Mutational analysis of a minibinder against a LamB/YcsF family protein

The target is a LamB/YcsF family protein, or possibly one domain of it, from an Akkermansiaceae bacterium. Its site combines a strand available for backbone pairing, hydrophobic faces on flanking helices, and a histidine-rich loop.

Target sequence: MVMPLEKVTELVRCQVEKLASLLAEAGGNLHHVKLHGALYNQANRDSSLAAAAIKGISNISKELKLYALPNGCLAAAGRAAGLTVCGEGFADRRYREDGSLMPRTEPGALITDVETAVSQTMQLLSNEEIKTICIHGDGAKAVAMLQAIHRAMNHLAAETSLP

Starting 90-residue binder: MSSIEKLRKILEKQLEEVDDDDDDELLEYAIKSAEILKDLKNKMLSVEITGKKSTIEVSGELDKNGNKYLTGFVYRKDGKEEIISASKLN

Predicted starting complex, target first:
């Protein structure tokens, strides 16, 4: 789906403002913005689209953090605008060799095997550019995956903290 | 009000707007995930929990001082873009 760049900027700005209002009603504050769905992936590989999306965010506040793949066009645009970028790693998505995500429409793009997802998480955590790990799943599978990753991370922390 | 109770309130409000038949089950998976995320002191993780009509994303975040807090939001599965994650809850 193709949208003029100025409409992308306005869409992002409007949705950030709407969320800010919802959070204020609940006693919270905006902290970060994360693009979702097709926009997240398209902006990662299209510098003009990335710049338009970032303009929508930065016009509201340069103190907002951007959650994005660490080495794509969206992260680059965020840094150029002065935003803090928190790099995201995906525990249950297959990566291409260039660090981009395999499109969800391709067979095998999703990792459903818990042990494989845990192994990939541990590898992602070794990358200092990755600040957060994303996990997906249907209901109970999502919780089970999270529990397994949590155990693996706690085991690693205990081994590094032993006197 | 605890950070978990604040998160539940926000998610309940957002789920009411979606009218999803499995809202109670989806919410309980989100809250269970949030309890796990709160326990992770030095790492930021997010979980997307997919239901029939909607998805809940819950994240354990760190502020600039290293204090843990929770964020969450609900979005629909029908192919429309929802572009923003929730931010810090006090």
């Amino acid at each position: 789906m193709v949208m003029p760049l100025e409409k992308v900027t306005e869409l992002v700005r409007c949705q950030v403002e709407k969320l800010a209002s919802l959070l204020a009603e609940a006693g919270g504050n905006l902290h970060h913005v994360k693009l979702h769905g097709a926009l997240y992936n398209q902006a990662n590989r299209d510098s003009s689209l990335a710049a338009a999306a970032i303009k929508g965010i930065s016009n509201i506040s340069k103190e907002l953090k951007l959650y994005a793949l660490p080495n794509g066009c969206l992260a680059a645009a965020g840094r150029a605008a002065g935003l803090t970028v928190c790099g995201e790693g995906f525990a249950d998505r297959r990566y291409r060799e260039d660090g981009s995500l395999m499109p969800r429409t391709e067979p095998g793009a999703l990792i459903t095997d818990v042990e494989t997802a845990v192994s990939q998480t541990m590898q992602l955590l070794s990358n200092e550019e990755i600040k957060t790990i994303c996990i997906h799943g249907d209901g109970a599978k999502a919780v089970a995956m999270l529990q397994a990753i949590h155990r693996a991370m706690n085991h690693l922390a205990a081994e590094t903290s032993l006197p | 009000m605890s950070s978990i109770e604040k998160l539940r309130k926000i998610l309940e409000k957002q789920l009411e707007e979606v009218d999803d038949d499995d809202d109670d089950e989806l919410l309980e998976y989100a809250i269970k995930s949030a309890e796990i995320l709160k326990d992770l002191k030095n790492k930021m993780l997010s979980v997307e929990i997919t239901g029939k009509k909607s998805t809940i994303e819950v994240s354990g975040e760190l502020d600039k001082n290293g204090n843990k807090y929770l964020t969450g939001f609900v979005y629909r599965k029908d192919g429309k873009e929802e572009i923003i994650s929730a931010s810090k809850l006090n």

All structures and outcomes described here are computed, and none has been measured in a laboratory.

In the starting design, binder residues 44 to 50 run alongside target residues 132 to 139. The binder's second helix lies against the target helix carrying V143, L146 and H150, while its later strands and tail meet the target's N-terminal helix and histidine-rich loop. Each trial mutates the binder and is compared with the baseline, the best design up to that point.

Trial 1, E82P+S87Q, ranks about level with the baseline. In the binder's tail, position 82 only grazes target Q15 as either residue. S87 rests against target L23 and L30, whereas glutamine merely brushes target N29, so that packing appears dispensable. The starting design remains the baseline.

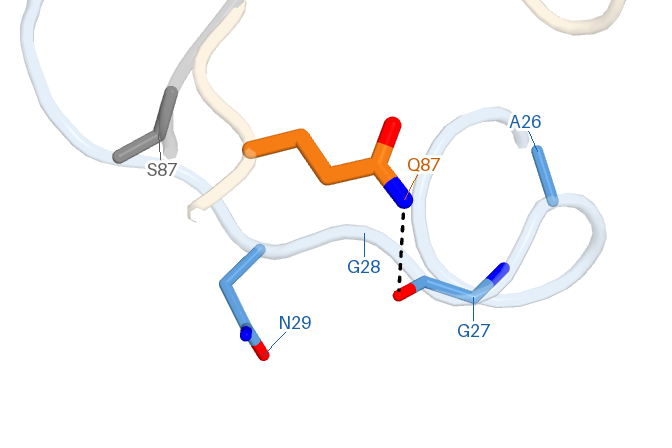
S87Q near target A26 to N29, with the old binder laid onto the new pose; the old side chain is gray, the new one orange and the target's residues blue. These views use one predicted model apiece and draw its polar contacts as dashes; the discussion ignores those that don't recur across predictions.

Trial 2, L40P+T71V+E82P, ranks far lower. Originally, binder L40 lies against target H150 and binder T71 against target H32, but the variant cannot be placed reliably. Proline may distort the loop at position 40, although the three mutations cannot be separated.

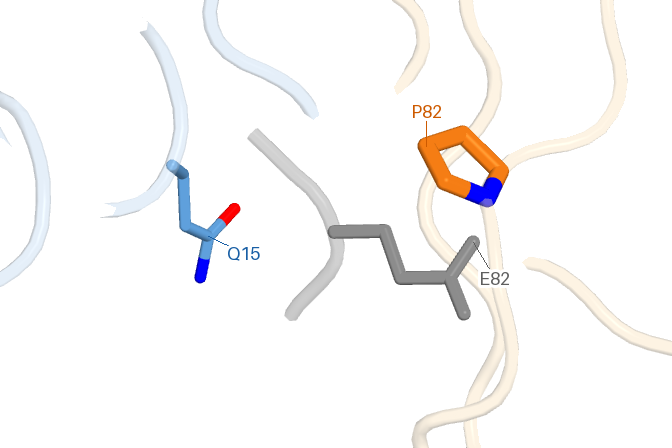
E82P beside target Q15, with the variant laid onto the earlier design's pose.

In trial 3, I36R alone ranks far lower. I36 projects from the binder's second helix onto target L146, Q147 and H150. The arginine variant has no dependable pose, probably because a long, charged side chain suits this patch less well than a compact hydrophobic one.

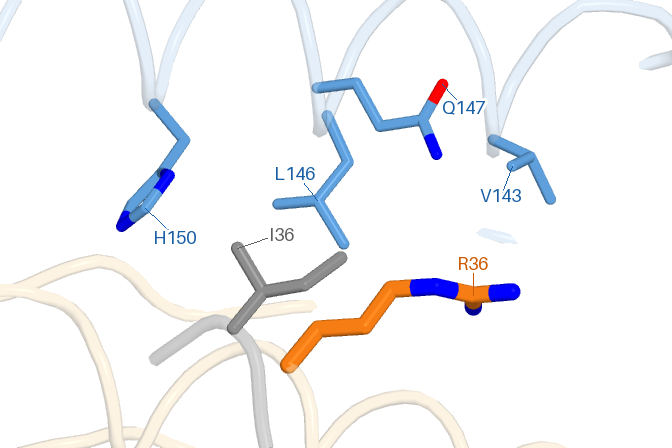
I36R with target V143, L146, Q147 and H150.

Trial 4 tests E48L+Y69G, which ranks far lower. Binder E48 pairs through its backbone with target I135 and G137 and hydrogen-bonds to target H136, while binder Y69 packs and hydrogen-bonds with target H31. The variant's placement is uncertain. Either a bulky nonpolar group at 48 or a flexible glycine in the third strand could be responsible.

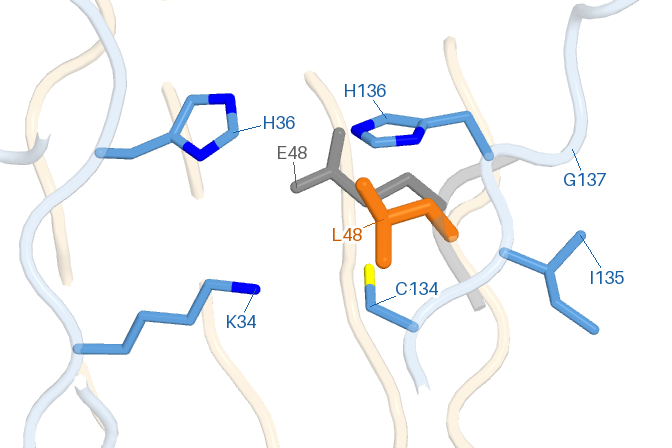
E48L with target K34, H36 and C134 to G137.

With K43L, trial 5 ranks far lower. K43, in the loop before the binder's first strand, lies against target M153, and no reliable pose emerges with leucine. That contact does not explain the result, since leucine should suit a methionine neighbor. Lysine's charge or hydrogen bonding may matter.

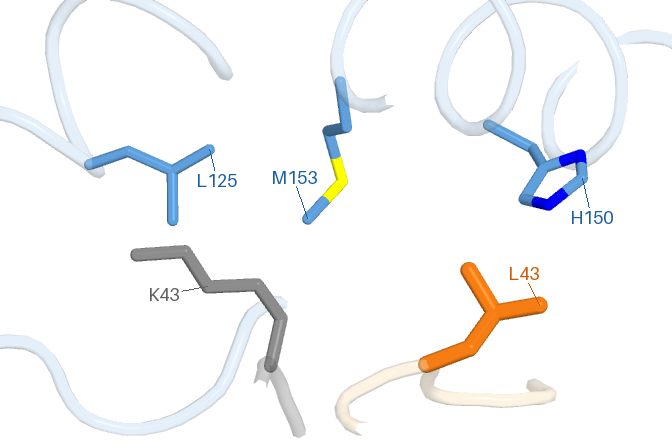
K43L near target L125, H150 and M153, with the variant laid onto the earlier design's pose.

Trial 6, L40R+K43I+K88G, ranks lower. The original loop residues touch target H150, M153 and H31, respectively, and binder K88 also pairs with the backbone of target N29. The new contacts cannot be determined with confidence. The result fits a preference for lysine at 43 without isolating it.

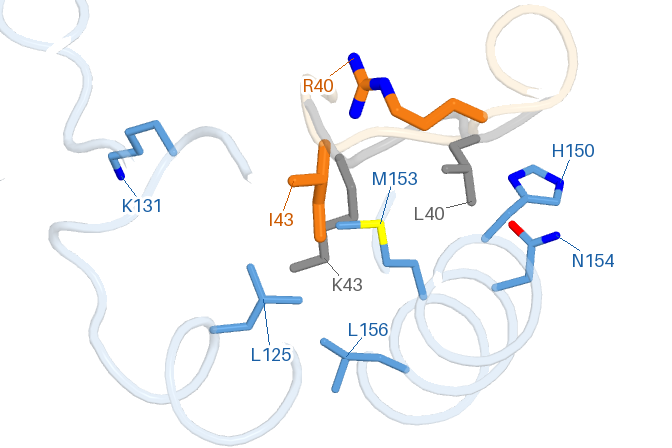
K43I and L40R near target L125, K131, H150 and M153.

Trial 7, L40Y+E48A+S85I, ranks higher and becomes the baseline. Binder I85 trades serine's hydrogen bond to target H36 for packing against target Q15, V16, L19 and V33, a mostly hydrophobic patch suited to isoleucine. Binder A48 keeps the strand pairing and gives up its hydrogen bond to target H136, which now bonds to binder T50. Binder Y40 has less contact with target H150 than leucine had. The new packing is a plausible source of the gain, but no mutation is tested alone.

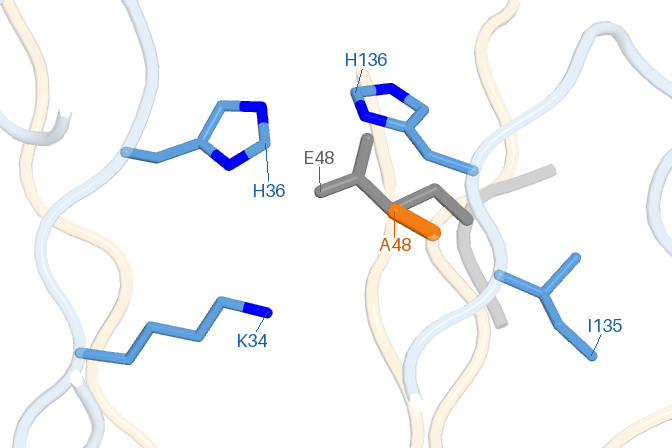
E48A with target K34, H36, I135 and H136.

In trial 8, M44P ranks higher and is carried forward. Like methionine, proline contacts target T132 and pairs with the backbone of target I133, but it lacks a backbone hydrogen bond to target K131. Because no contact is gained, the benefit may come from stiffening the loop where it enters the binder's first strand.

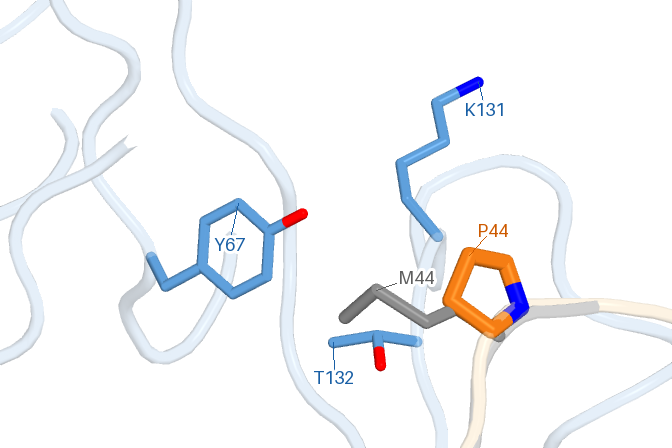
M44P with target Y67, K131 and T132.

Y29N+L45I, in trial 9, ranks far lower. The ring of Y29, on the binder's second helix, covers target G139, A140 and V143, whereas the short, polar asparagine holds no steady contact. In the first strand, I45 keeps target H150 and M153 but exchanges I133 and L146 for I135. Either loss of packing could contribute.

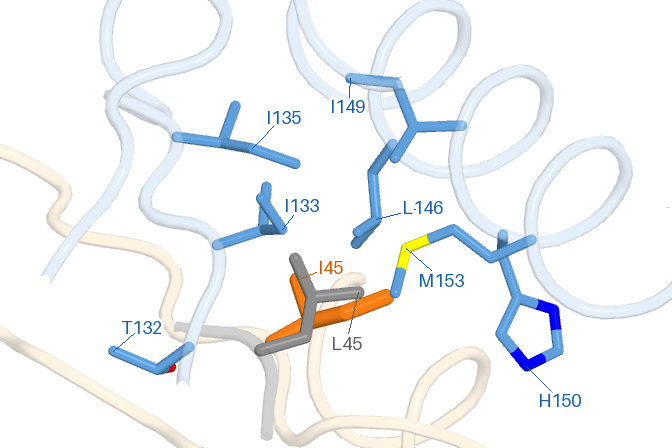
L45I among target I133, I135, L146, H150 and M153.

Trial 10, I85D+S87I, leaves the ranking essentially unchanged and is not kept. Aspartate gives up the packing of binder I85 against target V16, L19 and V33, while binder position 87 still meets target L23. This weakens the case that I85 drove the gain in trial 7, unless I87 compensates here.

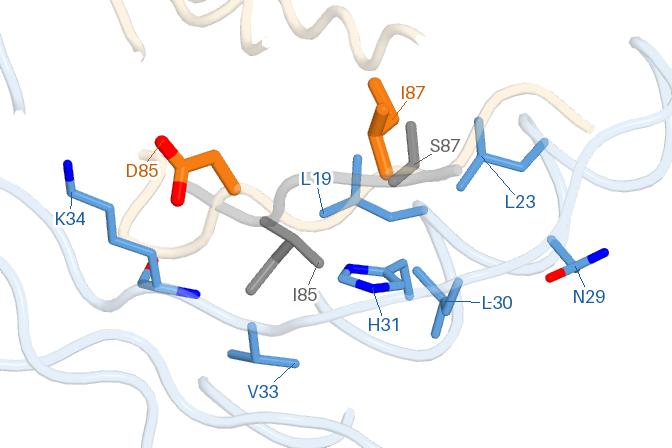
I85D and S87I near target L19, L23, L30 and V33.

Trial 11 combines K13E+L45I+E57D and ranks lower. On the binder's first helix, K13E replaces a salt bridge to target E25 with a close pair of negative charges. On its second strand, the shorter D57 keeps a hydrogen bond to target H36 but loses the salt bridge to target K34. Binder I45 loses target I133 and H150. All three changes are plausible costs.

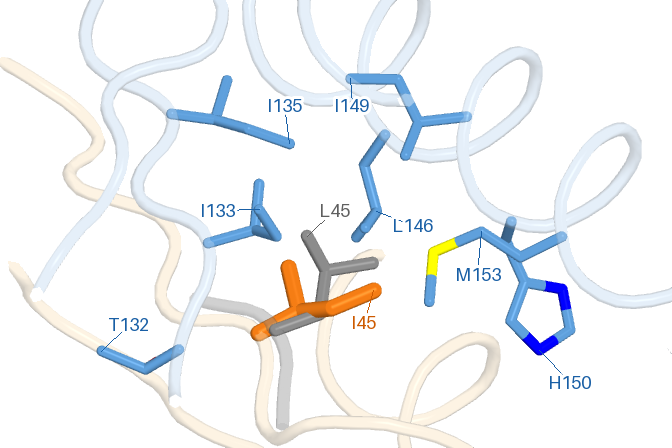
L45I with target I133, L146, I149, H150 and M153.

In trial 12, E57D+L89A ranks far lower. Binder D57 now loses both the salt bridge to target K34 and the hydrogen bond to target H36, while A89 in the tail gains a backbone hydrogen bond to target N29. Both aspartate variants suggest that position 57 needs glutamate's reach, though neither isolates it.

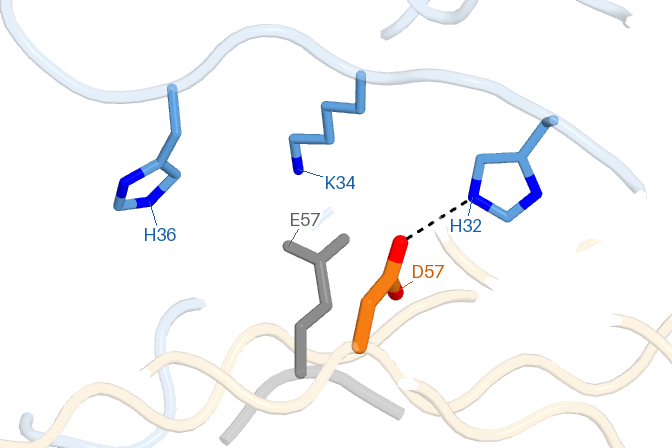
E57D with target H32, K34 and H36.

Trial 13, Y29W+A48E, ranks lower. Tryptophan covers the same target residues as tyrosine. The restored binder E48 forms a salt bridge with target K34, but neighboring I49 loses target G139 and A142, and binder T50 loses its hydrogen bond to target H136. A small residue at 48 may let the strand seat better, consistent with trials 4 and 7, although tryptophan's bulk could also count.

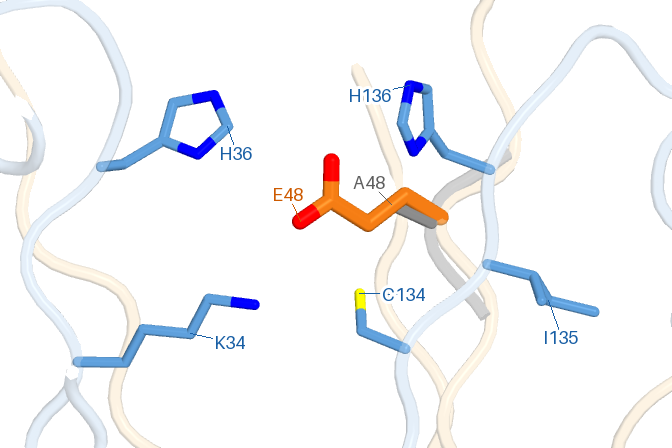
A48E with target K34, H36, C134, I135 and H136.

With E81F+E82P, trial 14 ranks higher, and both mutations join the baseline. Where binder E82 only skimmed target H36, proline packs against it and forms a backbone hydrogen bond with it. Binder F81 gives up glutamate's packing on target L11 and its backbone hydrogen bond to target Q15. Proline may hold the tail in a shape suited to pairing, but it brought no gain in trials 1 or 2, so F81 or the earlier retained mutations may be needed.

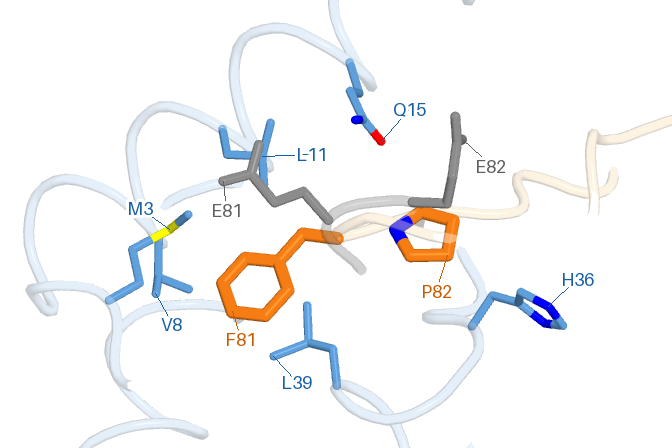
E81F and E82P near target L11, Q15, H36 and L39.

Trial 15, N42S+Y69F, ranks lower. In the loop, binder N42 rests against target L125, whereas serine only grazes target M153. Nearby, binder D39 and K41 lose contacts with target H150 and N154, respectively. Binder F69 gains packing on target H31, so the loosened loop is the likelier cause.

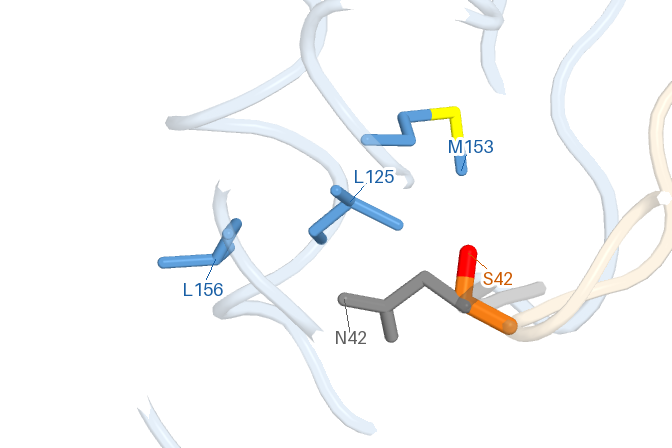
N42S with target L125, M153 and L156.

Y29I+K41D, in trial 16, ranks far lower. Binder I29 still touches target G139 and A140 but no longer reaches V143. Binder D41 replaces lysine's packing against target N154 with a backbone hydrogen bond. Reduced coverage at 29 echoes trial 9, though the charge reversal may also contribute.

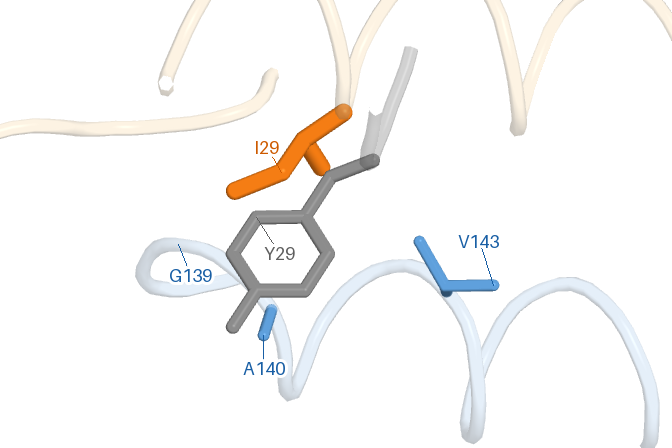
Y29I with target G139, A140 and V143.

Trial 17, S87Q alone, ranks about the same and is not retained. As in trial 1, glutamine leaves target L23 and only brushes target N29, suggesting that this tail position is tolerant.

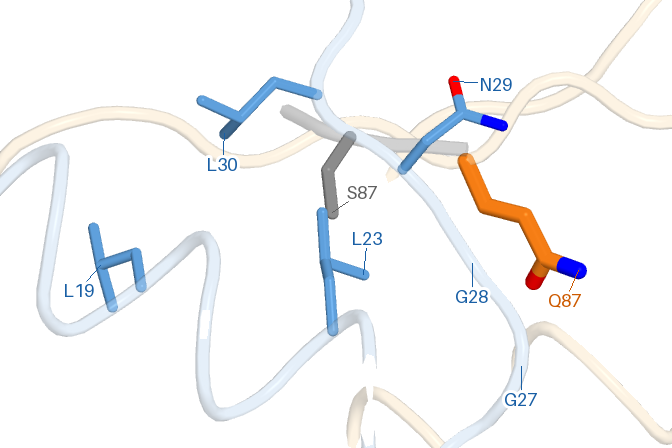
S87Q near target L19, L23 and G27 to L30.

The best design is that of trial 14, which ranks far higher than the start and has a confidently predicted interface. It carries L40Y+M44P+E48A+E81F+E82P+S85I.

Final binder: MSSIEKLRKILEKQLEEVDDDDDDELLEYAIKSAEILKDYKNKPLSVAITGKKSTIEVSGELDKNGNKYLTGFVYRKDGKFPIIIASKLN

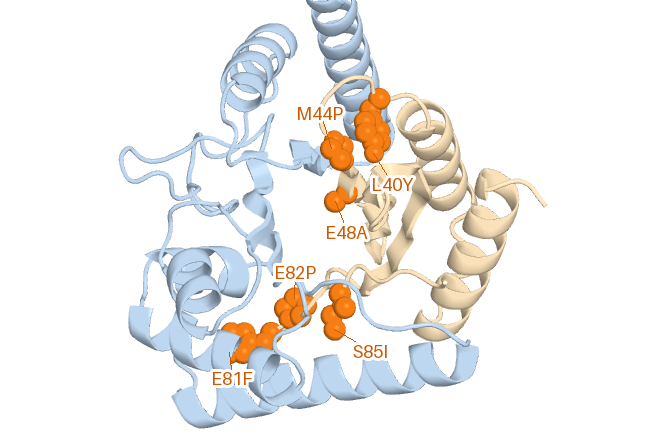
The whole final complex, with the target pale blue, the binder pale orange and the side chains that differ from the start as orange spheres.

The predictions favor a binder whose residues 44 to 50 pair with the backbone of target residues 132 to 139. Proline suits the entry at 44 and is the only improvement isolated by a single mutation. The favored strand has leucine at 45, a small residue at 48, hydrophobic V47 and I49 facing the target helix, and T50 hydrogen-bonded to target H136.

Around that strand, the predictions favor hydrophobic binder I36 against target L146 and H150, and binder Y29 over target G139, A140 and V143. Lysine is preferred at 43, where in the final model it hydrogen-bonds to the backbone of target L125, N127 and I130, as an aliphatic side chain cannot. Binder N42 rests on target L125, and binder E57 reaches target K34. In the tail, P82, introduced with F81, and I84 pair with target H36 and K34, while binder I83 and I85 cover the target's N-terminal helix. Positions 85 and 87 appear comparatively tolerant.

The clearest changes to avoid are arginine at 36 and leucine at 43, each of which ranks far lower alone. Combined mutations also argue, less directly, against replacing Y29, placing isoleucine at 45, shortening N42 or E57, and setting a negative charge at 13 beside target E25.